The target is an addiction module toxin of the RelE/StbE family.

Target sequence: MHLISMKAILDAVNTFPHHKEELLLLGRVIEKGNCPTPAALKKLYPTLDNFKYLDKHYIIDIANNNLRVVALIFFESQKFYVRHVFTHKEYDRFTDKHRAKGKK

Starting antibody Fv, each chain numbered sequentially: VH: EVQLVQSGAEVKKPGSSVKVSCKASGYTLTFFIVSWVRQAPGQGLEWMGEILPVIDETYYAQKFQGRVTITADESTSTAYMELSSLRSEDTAVYYCARTMISLRFVLDYWGQGTLVTVSS VL: NFMLTQPHSVSESPGKTVTISCTRSSGDISGENVQWYQQRPGSAPTTVIYRGSNRPSGVPDRFSGSIDSSSNSASLTISGLKTEDEADYYCQSGDTSLKVSVFGGGTKLTVL

Co-folded model of the target and the binder:
């Protein structure tokens, strides 16, 4: 798949410097992986799941499940946008806001 | 069912090389890490290195750097570990194990082991 | 590189609780996840704890893991000991920056 903008990954490295190598690994795996479907991507990242509150958004756990990535993914065009990189606590707060507003 | 089936025991002379195979079934080899661990008789476990086939990257413990080569063949679903310049101290059981990319260094399924005996 | 130090052996009676320590020589143990493996004689290791405290499917809940940052150590705790728990136990941790992993020296558990 094509990773759109390294900026989100590099911003996450600044926020989580201990996880730098795992964040950069995500970038390399996505660029090299041929994932035309969610099922194909789930083979690389078995924690892949739909983010039910935003259309075409997905969640993936990385860095030994210490970080959760929220990504906008267009499988047909092979485009992968990193939207957020959270701790699980930050992710829970993010989902609480979306649940209160209804799905999107 | 996830399985890792390794090649059979080998007897080698000092100075030679050995290549141990690890055939994966029940999952797609390309999408997982294959790690190699050895255990000398009566000794503990020793991590040797790993391959990430999806990006064709390998990492080795410093002790084995220059003597070990880890490869993967996607078409046969088989990973290999080759250890060169064998010494009697290399007599061990060699294990392959699977690791998820998202769970670095977590060995979730193990091969049965391959005894390599280096005798003069 | 770093080392993981375990006691050479521990023993305890059936039904009791044992704790096996794993101390990291350098770097923060809480910054890297710790795994525990069980190995019975003549068998391949099996994973009993991963990421410090998680149990794989099929591992009894009497196995538990913990991290103590103040002593830079991890612990495997086995409660309600059974004779089938006699095995060698290895801790393992990595350094994701150096892209390497290390095993502890192993601990022989005897159930008397």
């Amino acid at each position: 798949m094509h990773l759109i903008s390294m900026k989100a990954i590099l911003d996450a490295v600044n926020t989580f410097p201990h996880h730098k190598e795992e964040l950069l690994l995500l970038g390399r795996v996505i660029e090299k992986g041929n994932c035309p479907t969610p099922a194909a991507l789930k083979k690389l990242y078995p924690t892949l799941d739909n983010f039910k509150y935003l259309d075409k958004h997905y969640i993936i756990d990385i860095a030994n499940n210490n970080l959760r990535v929220v990504a906008l993914i267009f499988f047909e065009s092979q485009k992968f946008y990193v939207r957020h990189v959270f701790t699980h606590k930050e992710y829970d707060r993010f989902t609480d806001k979306h649940r209160a507003k209804g799905k999107k | 069912e996830v399985q890792l089936v390794q090649s059979g025991a080998e007897v080698k002379k000092p100075g030679s090389s050995v290549k141990v195979s690890c055939k994966a079934s029940g999952y797609t080899l390309t999408f997982f890490i294959v790690s190699w661990v050895r255990q000398a008789p009566g000794q503990g476990l020793e991590w040797m290195g790993e391959i990430l086939p999806v990006i064709d990257e390998t990492y080795y413990a410093q002790k084995f750097q220059g003597r070990v080569t880890i490869t993967a063949d996607e078409s046969t679903s088989t990973a290999y570990m080759e250890l060169s310049s064998l010494r009697s101290e290399d007599t061990a059981v060699y294990y392959c194990a699977r690791t998820m990319i998202s769970l670095r260094f977590v060995l979730d399924y193990w091969g049965q082991g391959t005894l390599v005996t280096v005798s003069s | 590189n770093f080392m993981l130090t375990q006691p050479h052996s521990v023993s305890e009676s059936p039904g009791k609780t044992v704790t096996i320590s794993c101390t990291r020589s350098s770097g923060d143990i809480s910054g890297e996840n710790v795994q525990w493996y069980q190995q019975r004689p003549g068998s391949a290791p099996t994973t009993v704890i991963y990421r410090g405290s998680n149990r794989p499917s099929g591992v009894p809940d009497r196995f538990s893991g913990s991290i103590d940052s103040s002593s830079n150590s991890a612990s495997l705790t086995i409660s309600g000991l059974k004779t089938e728990d006699e095995a060698d136990y290895y801790c393992q941790s990595g350094d994701t920056s150096l892209k390497v992993s290390v095993f502890g020296g192993g601990t022989k558990l005897t159930v008397l």

All structures and binding effects here are inferred by computation, not measured.

## Round 1: Heavy 57 and 104

Q: Would you expect changing heavy glutamate 57 to aspartate and heavy arginine 104 to asparagine to loosen the starting design's hold?

A: Yes, the predicted hold loosens greatly. Heavy Glu57 pairs with target Arg28, while heavy Arg104 has a salt bridge to target Glu22 and a backbone hydrogen bond to target Asn64. The shorter replacements may not reach these partners, though the variant cannot be placed reliably. The starting design remains the parent, the best so far, on which each round builds.

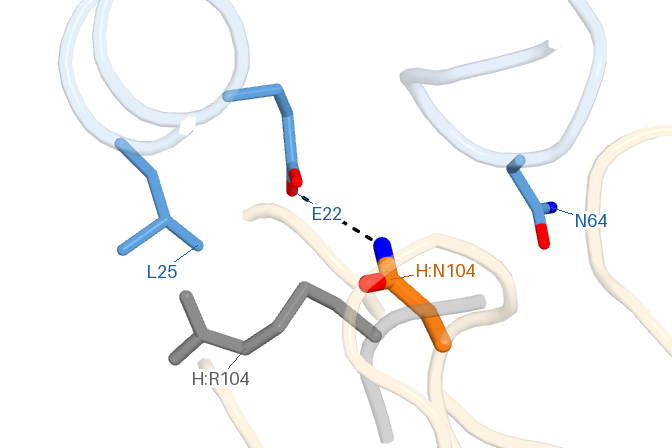
Heavy arginine 104 (gray, old) to asparagine (orange, new), with target Glu22, Leu25 and Asn64 in blue. The close-ups each come from a single predicted structure, whose polar contacts are dashed; the discussion ignores those that don't recur across predictions.

## Round 2: Two leucines

Q: What is the expected outcome of heavy glutamate 57 to leucine with heavy arginine 104 to leucine?

A: Binding is likely much impaired, so the parent stays. Leucine is uncharged and can sustain neither salt bridge, and no dependable binding arrangement emerges.

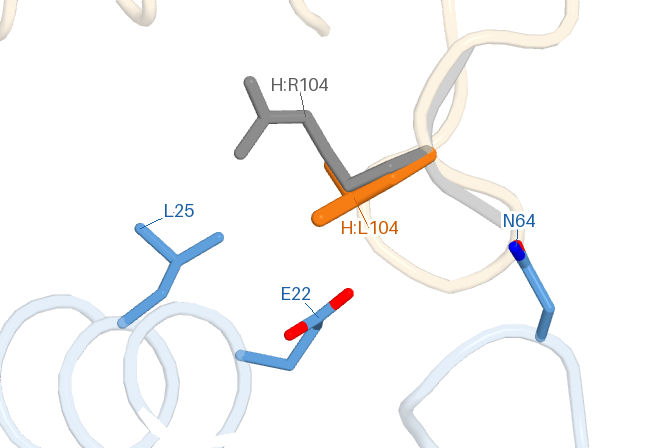
Heavy arginine 104 to leucine, beside target Glu22, Leu25 and Asn64.

## Round 3: Heavy 101 and 104

Q: True or false: heavy isoleucine 101 to valine with heavy arginine 104 to proline strengthens predicted binding.

A: False; predicted binding gets far weaker. In the parent, heavy Ile101 rests against target Val29 and Tyr45. Valine is shorter, and proline lacks both a charge and a backbone NH. Either could matter, but the variant's placement is too uncertain to say.

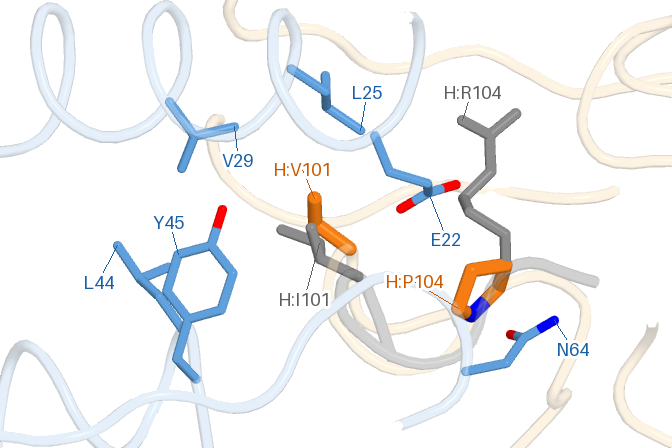
Heavy isoleucine 101 to valine and arginine 104 to proline, near target Glu22, Val29, Tyr45 and Asn64.

## Round 4: Heavy 31 and light 97

Q: Would you expect heavy phenylalanine 31 to isoleucine with light serine 97 to tyrosine to loosen the hold?

A: No, the modelled hold is about unchanged, and the parent is retained. Heavy Ile31 keeps phenylalanine's contact with target Lys43 but loses target Leu44. Light Tyr97, like serine, only grazes target Glu21. Light Glu32 picks up contacts with target Asn64 and Asn66, perhaps offsetting the loss.

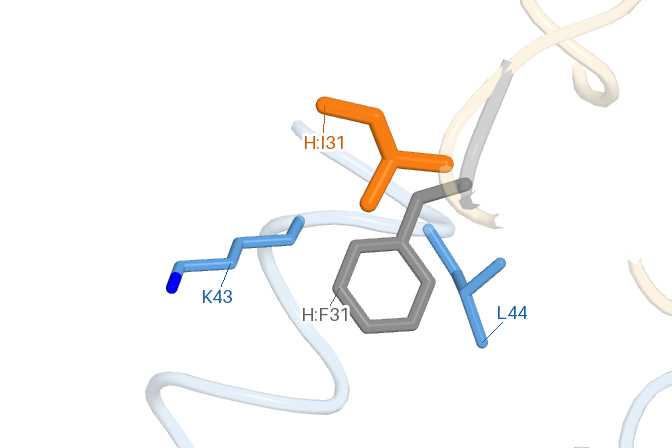
Heavy phenylalanine 31 to isoleucine, with target Lys43 and Leu44.

## Round 5: Light 32

Q: How is light glutamate 32 to serine expected to compare with the parent?

A: Binding is likely much improved, making this the new parent. In CDR-L1, the glutamate merely brushes target His18. Serine makes a backbone hydrogen bond to target Asn64 and another hydrogen bond to target Asn66. A small polar residue seems to suit this asparagine-rich loop better than a long, charged one.

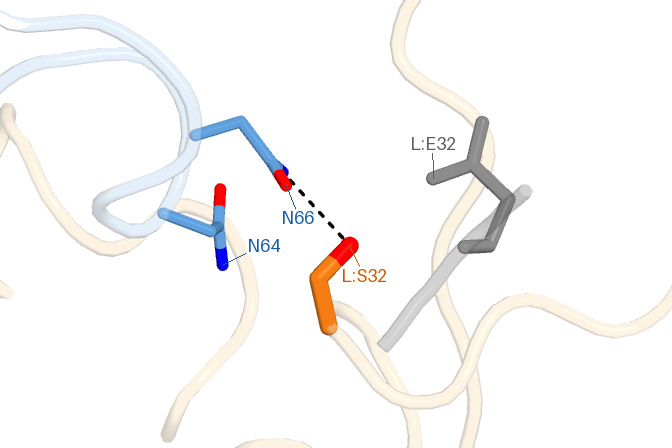
Light glutamate 32 to serine, with target Asn64 and Asn66 and the old binder overlaid on the new pose.

## Round 6: Heavy 55

Q: True or false: heavy isoleucine 55 to phenylalanine strengthens computed binding.

A: False; computed binding weakens sharply. Both side chains lie against Arg28, Val29 and Lys32 on a target helix, but the neighbours rearrange. Heavy Leu52 loses target Leu25, heavy Val54 trades target Val29 for Lys32, and heavy Phe31 moves from target Lys43 to Lys32 and Gly33. The ring probably fits this spot less well than compact isoleucine.

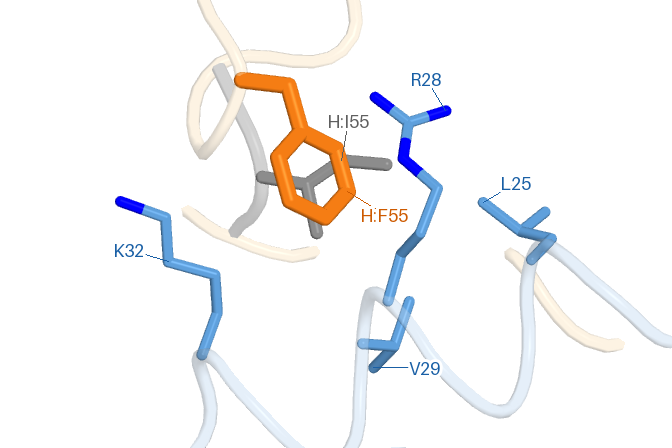
Heavy isoleucine 55 to phenylalanine, with target Leu25, Arg28, Val29 and Lys32.

## Round 7: Two tyrosines

Q: Would you expect heavy phenylalanine 31 to tyrosine with heavy isoleucine 55 to tyrosine to loosen the hold?

A: Yes, it is predicted to loosen substantially. No trustworthy complex shows what becomes of the old contacts, but another ring at heavy 55 plausibly disturbs packing against the target helix.

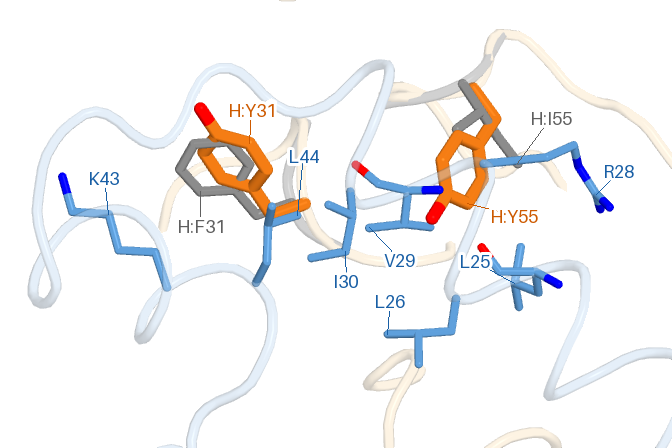
Heavy isoleucine 55 and phenylalanine 31 to tyrosine, overlaid on the parent's pose, near target Arg28, Val29, Lys43 and Leu44.

## Round 8: Tryptophan and glutamine

Q: What should we expect from heavy glutamate 57 to tryptophan with heavy arginine 104 to glutamine?

A: Binding is likely severely impaired relative to the parent. The charges complementing target Arg28 and Glu22 are gone again, a possible cause, although the new contacts cannot be resolved.

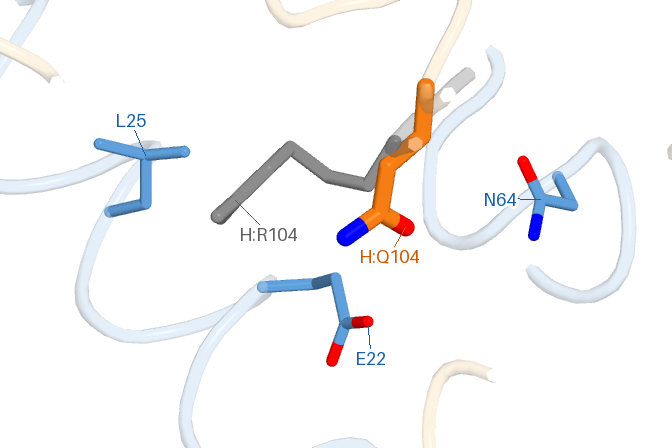
Heavy arginine 104 to glutamine, with target Glu22, Leu25 and Asn64.

## Round 9: Heavy 31 and 103

Q: True or false: heavy phenylalanine 31 to leucine with heavy leucine 103 to isoleucine strengthens modelled binding.

A: False; modelled binding gets weaker. Heavy 31 still meets target Lys43 and Leu44, and heavy 103 still meets target Asn64. However, heavy Leu52 loses target Leu25 and heavy Ile101 loses target Tyr45, which may outweigh a new hydrogen bond from light Asn33 to target Asn64.

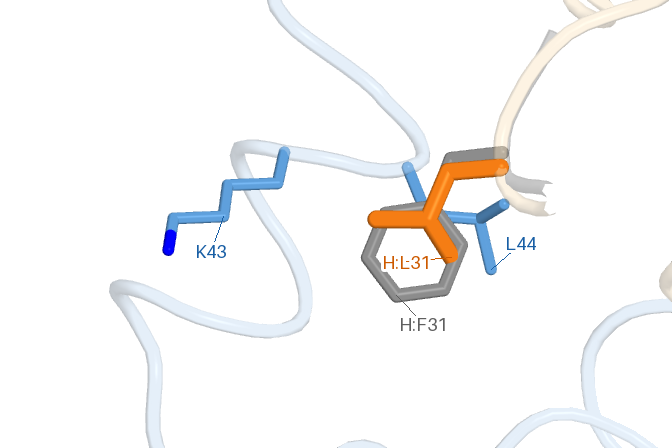
Heavy phenylalanine 31 to leucine, beside target Lys43 and Leu44.

## Round 10: Heavy 28 and 104

Q: Would you expect heavy threonine 28 to proline with heavy arginine 104 to phenylalanine to loosen the hold?

A: Yes, the computed hold is far looser. Heavy 28 scarcely reaches target Lys43 either way. Heavy Phe104 keeps the backbone bond to target Asn64 but swaps the salt bridge for packing against target Glu22 and Leu25. Heavy Ser102 also loses its backbone bond to target Asn64, suggesting that CDR-H3 sits less well.

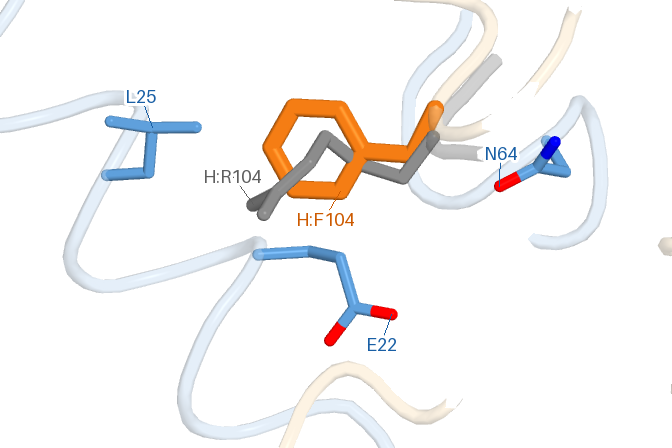
Heavy arginine 104 to phenylalanine, with target Glu22, Leu25 and Asn64.

## Round 11: Heavy 31 and 55

Q: What is the expected effect of heavy phenylalanine 31 to isoleucine with heavy isoleucine 55 to leucine?

A: Binding is likely much impaired. Heavy Ile31 again loses target Leu44. Heavy Leu55 keeps isoleucine's partners, yet heavy Leu52, Val54 and Glu57 lose packing against the target helix. Since heavy Ile31 is tolerated in round 4, albeit in a different setting, suspicion falls on leucine's different branching.

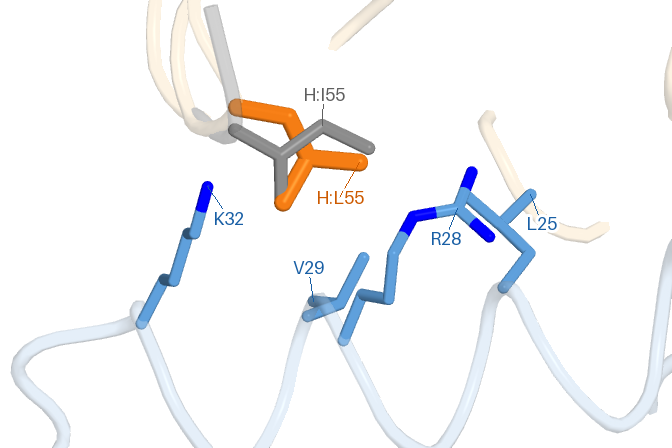
Heavy isoleucine 55 to leucine, with target Leu25, Arg28, Val29 and Lys32.

## Round 12: Heavy 55 and light 96

Q: True or false: heavy isoleucine 55 to phenylalanine with light threonine 96 to valine strengthens predicted binding.

A: False; predicted binding falls steeply. Light Thr96 lies against target Glu22 in the parent, and valine removes its hydroxyl. The new geometry is uncertain, but round 6 suggests the phenylalanine alone could explain the drop.

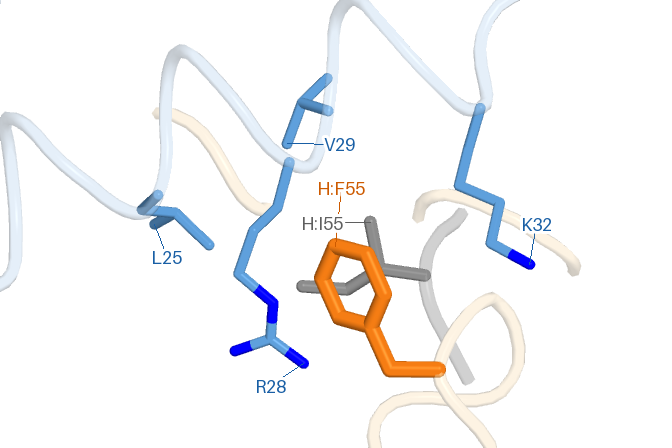
Heavy isoleucine 55 to phenylalanine, beside target Leu25, Arg28, Val29 and Lys32.

## Round 13: Heavy 30 and 100

Q: Would you expect heavy threonine 30 to arginine with heavy methionine 100 to leucine to loosen the hold?

A: No, the predicted hold tightens, and both replacements join the parent. The threonine has no lasting target contact, whereas the longer arginine hydrogen-bonds to the backbone of target Lys32. Heavy Leu100 preserves methionine's packing against target Pro46, while heavy Ile101 loses target Tyr45. The new bond may help, but neither replacement is tested alone.

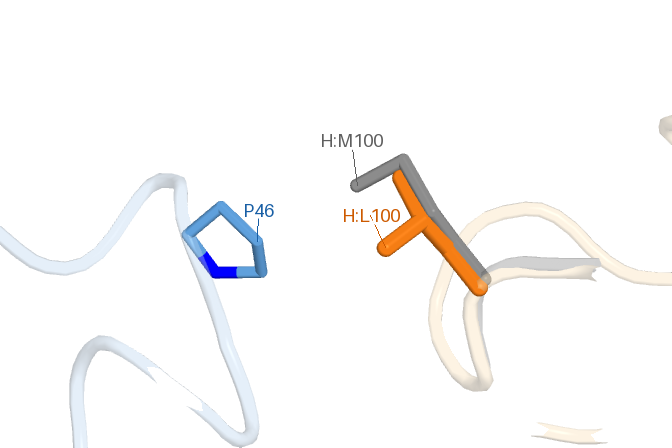
Heavy methionine 100 to leucine, with target Pro46.

## Round 14: Heavy 32 and 104

Q: How is heavy phenylalanine 32 to tryptophan with heavy arginine 104 to glutamine expected to fare?

A: Binding is likely far poorer than the parent's. Either ring at heavy 32 only skims target Lys43. Heavy Gln104 gives up arginine's bonds to target Glu22 and Asn64 and just grazes target Leu25. Heavy Ser102 and light Ser32 lose their backbone bonds to target Asn64 too, so the disruption appears to spread.

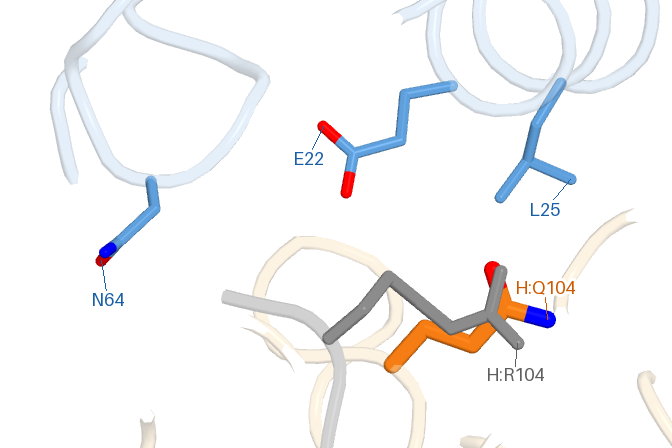
Heavy arginine 104 to glutamine, near target Glu22, Leu25 and Asn64.

## Round 15: Light 33 and 97

Q: True or false: light asparagine 33 to tyrosine with light serine 97 to leucine strengthens computed binding.

A: True, computed binding improves, and both are kept. Light Asn33 hardly reaches target Asn64. Tyrosine, a ring tipped with a hydroxyl, packs against target His19, Glu22 and Asn64 and hydrogen-bonds to the first two. Light 97 stays peripheral, though its share cannot be separated. Target Glu22 gains a hydrogen bond from light Thr96 and loses its salt bridge to heavy Arg104, so that bridge seems dispensable when other partners step in.

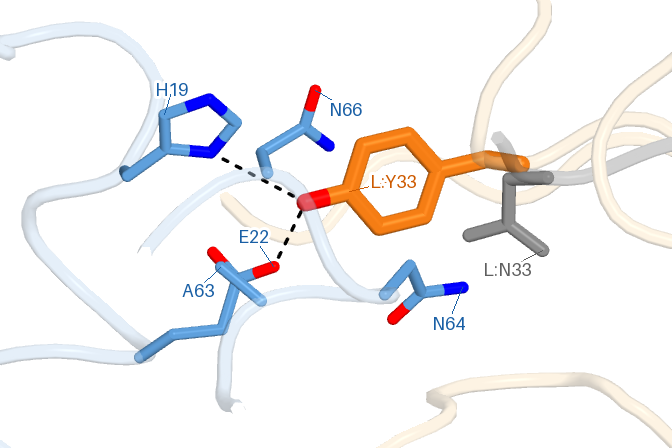
Light asparagine 33 to tyrosine, with target His19, Glu22 and Asn64.

## What the target wants

The best design comes from round 15 and is predicted to bind far better than the start. It carries heavy Arg30 and Leu100 with light Ser32, Tyr33 and Leu97.

Final sequence: VH: EVQLVQSGAEVKKPGSSVKVSCKASGYTLRFFIVSWVRQAPGQGLEWMGEILPVIDETYYAQKFQGRVTITADESTSTAYMELSSLRSEDTAVYYCARTLISLRFVLDYWGQGTLVTVSS VL: NFMLTQPHSVSESPGKTVTISCTRSSGDISGSYVQWYQQRPGSAPTTVIYRGSNRPSGVPDRFSGSIDSSSNSASLTISGLKTEDEADYYCQSGDTLLKVSVFGGGTKLTVL

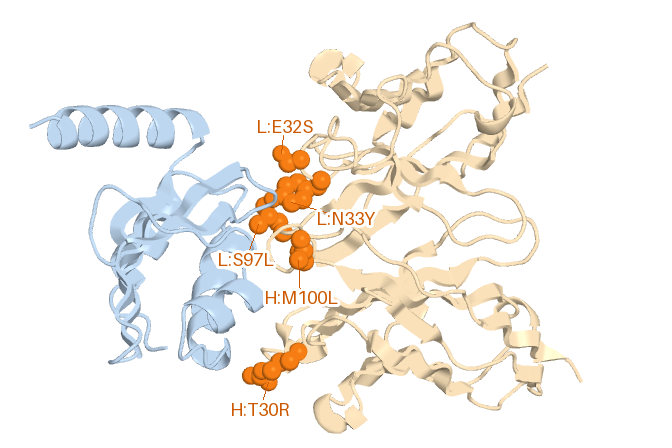
The final complex, target pale blue and binder pale orange, with side chains that differ from the start as orange spheres.

The predictions favor aliphatic side chains at heavy 52, 54, 55 and 101 against the target helix bearing Leu25 and Val29, with heavy Glu57 and Arg30 adding polar links to target Arg28 and Lys32. Hydrophobic heavy Phe31 and Leu100 cover target Lys43, Leu44 and Pro46.

Around target Asn64, they favor hydrogen bonds from heavy Ser102, heavy Arg104 and a small polar residue at light 32, the one gain traced to a single replacement. Light Tyr33 and Thr96 supply hydroxyl partners for target Glu22.

They argue against aromatic rings, and probably leucine, in place of heavy Ile55. They also discourage replacing heavy Arg104: every variant without it is predicted to bind far worse, although each carries a second replacement.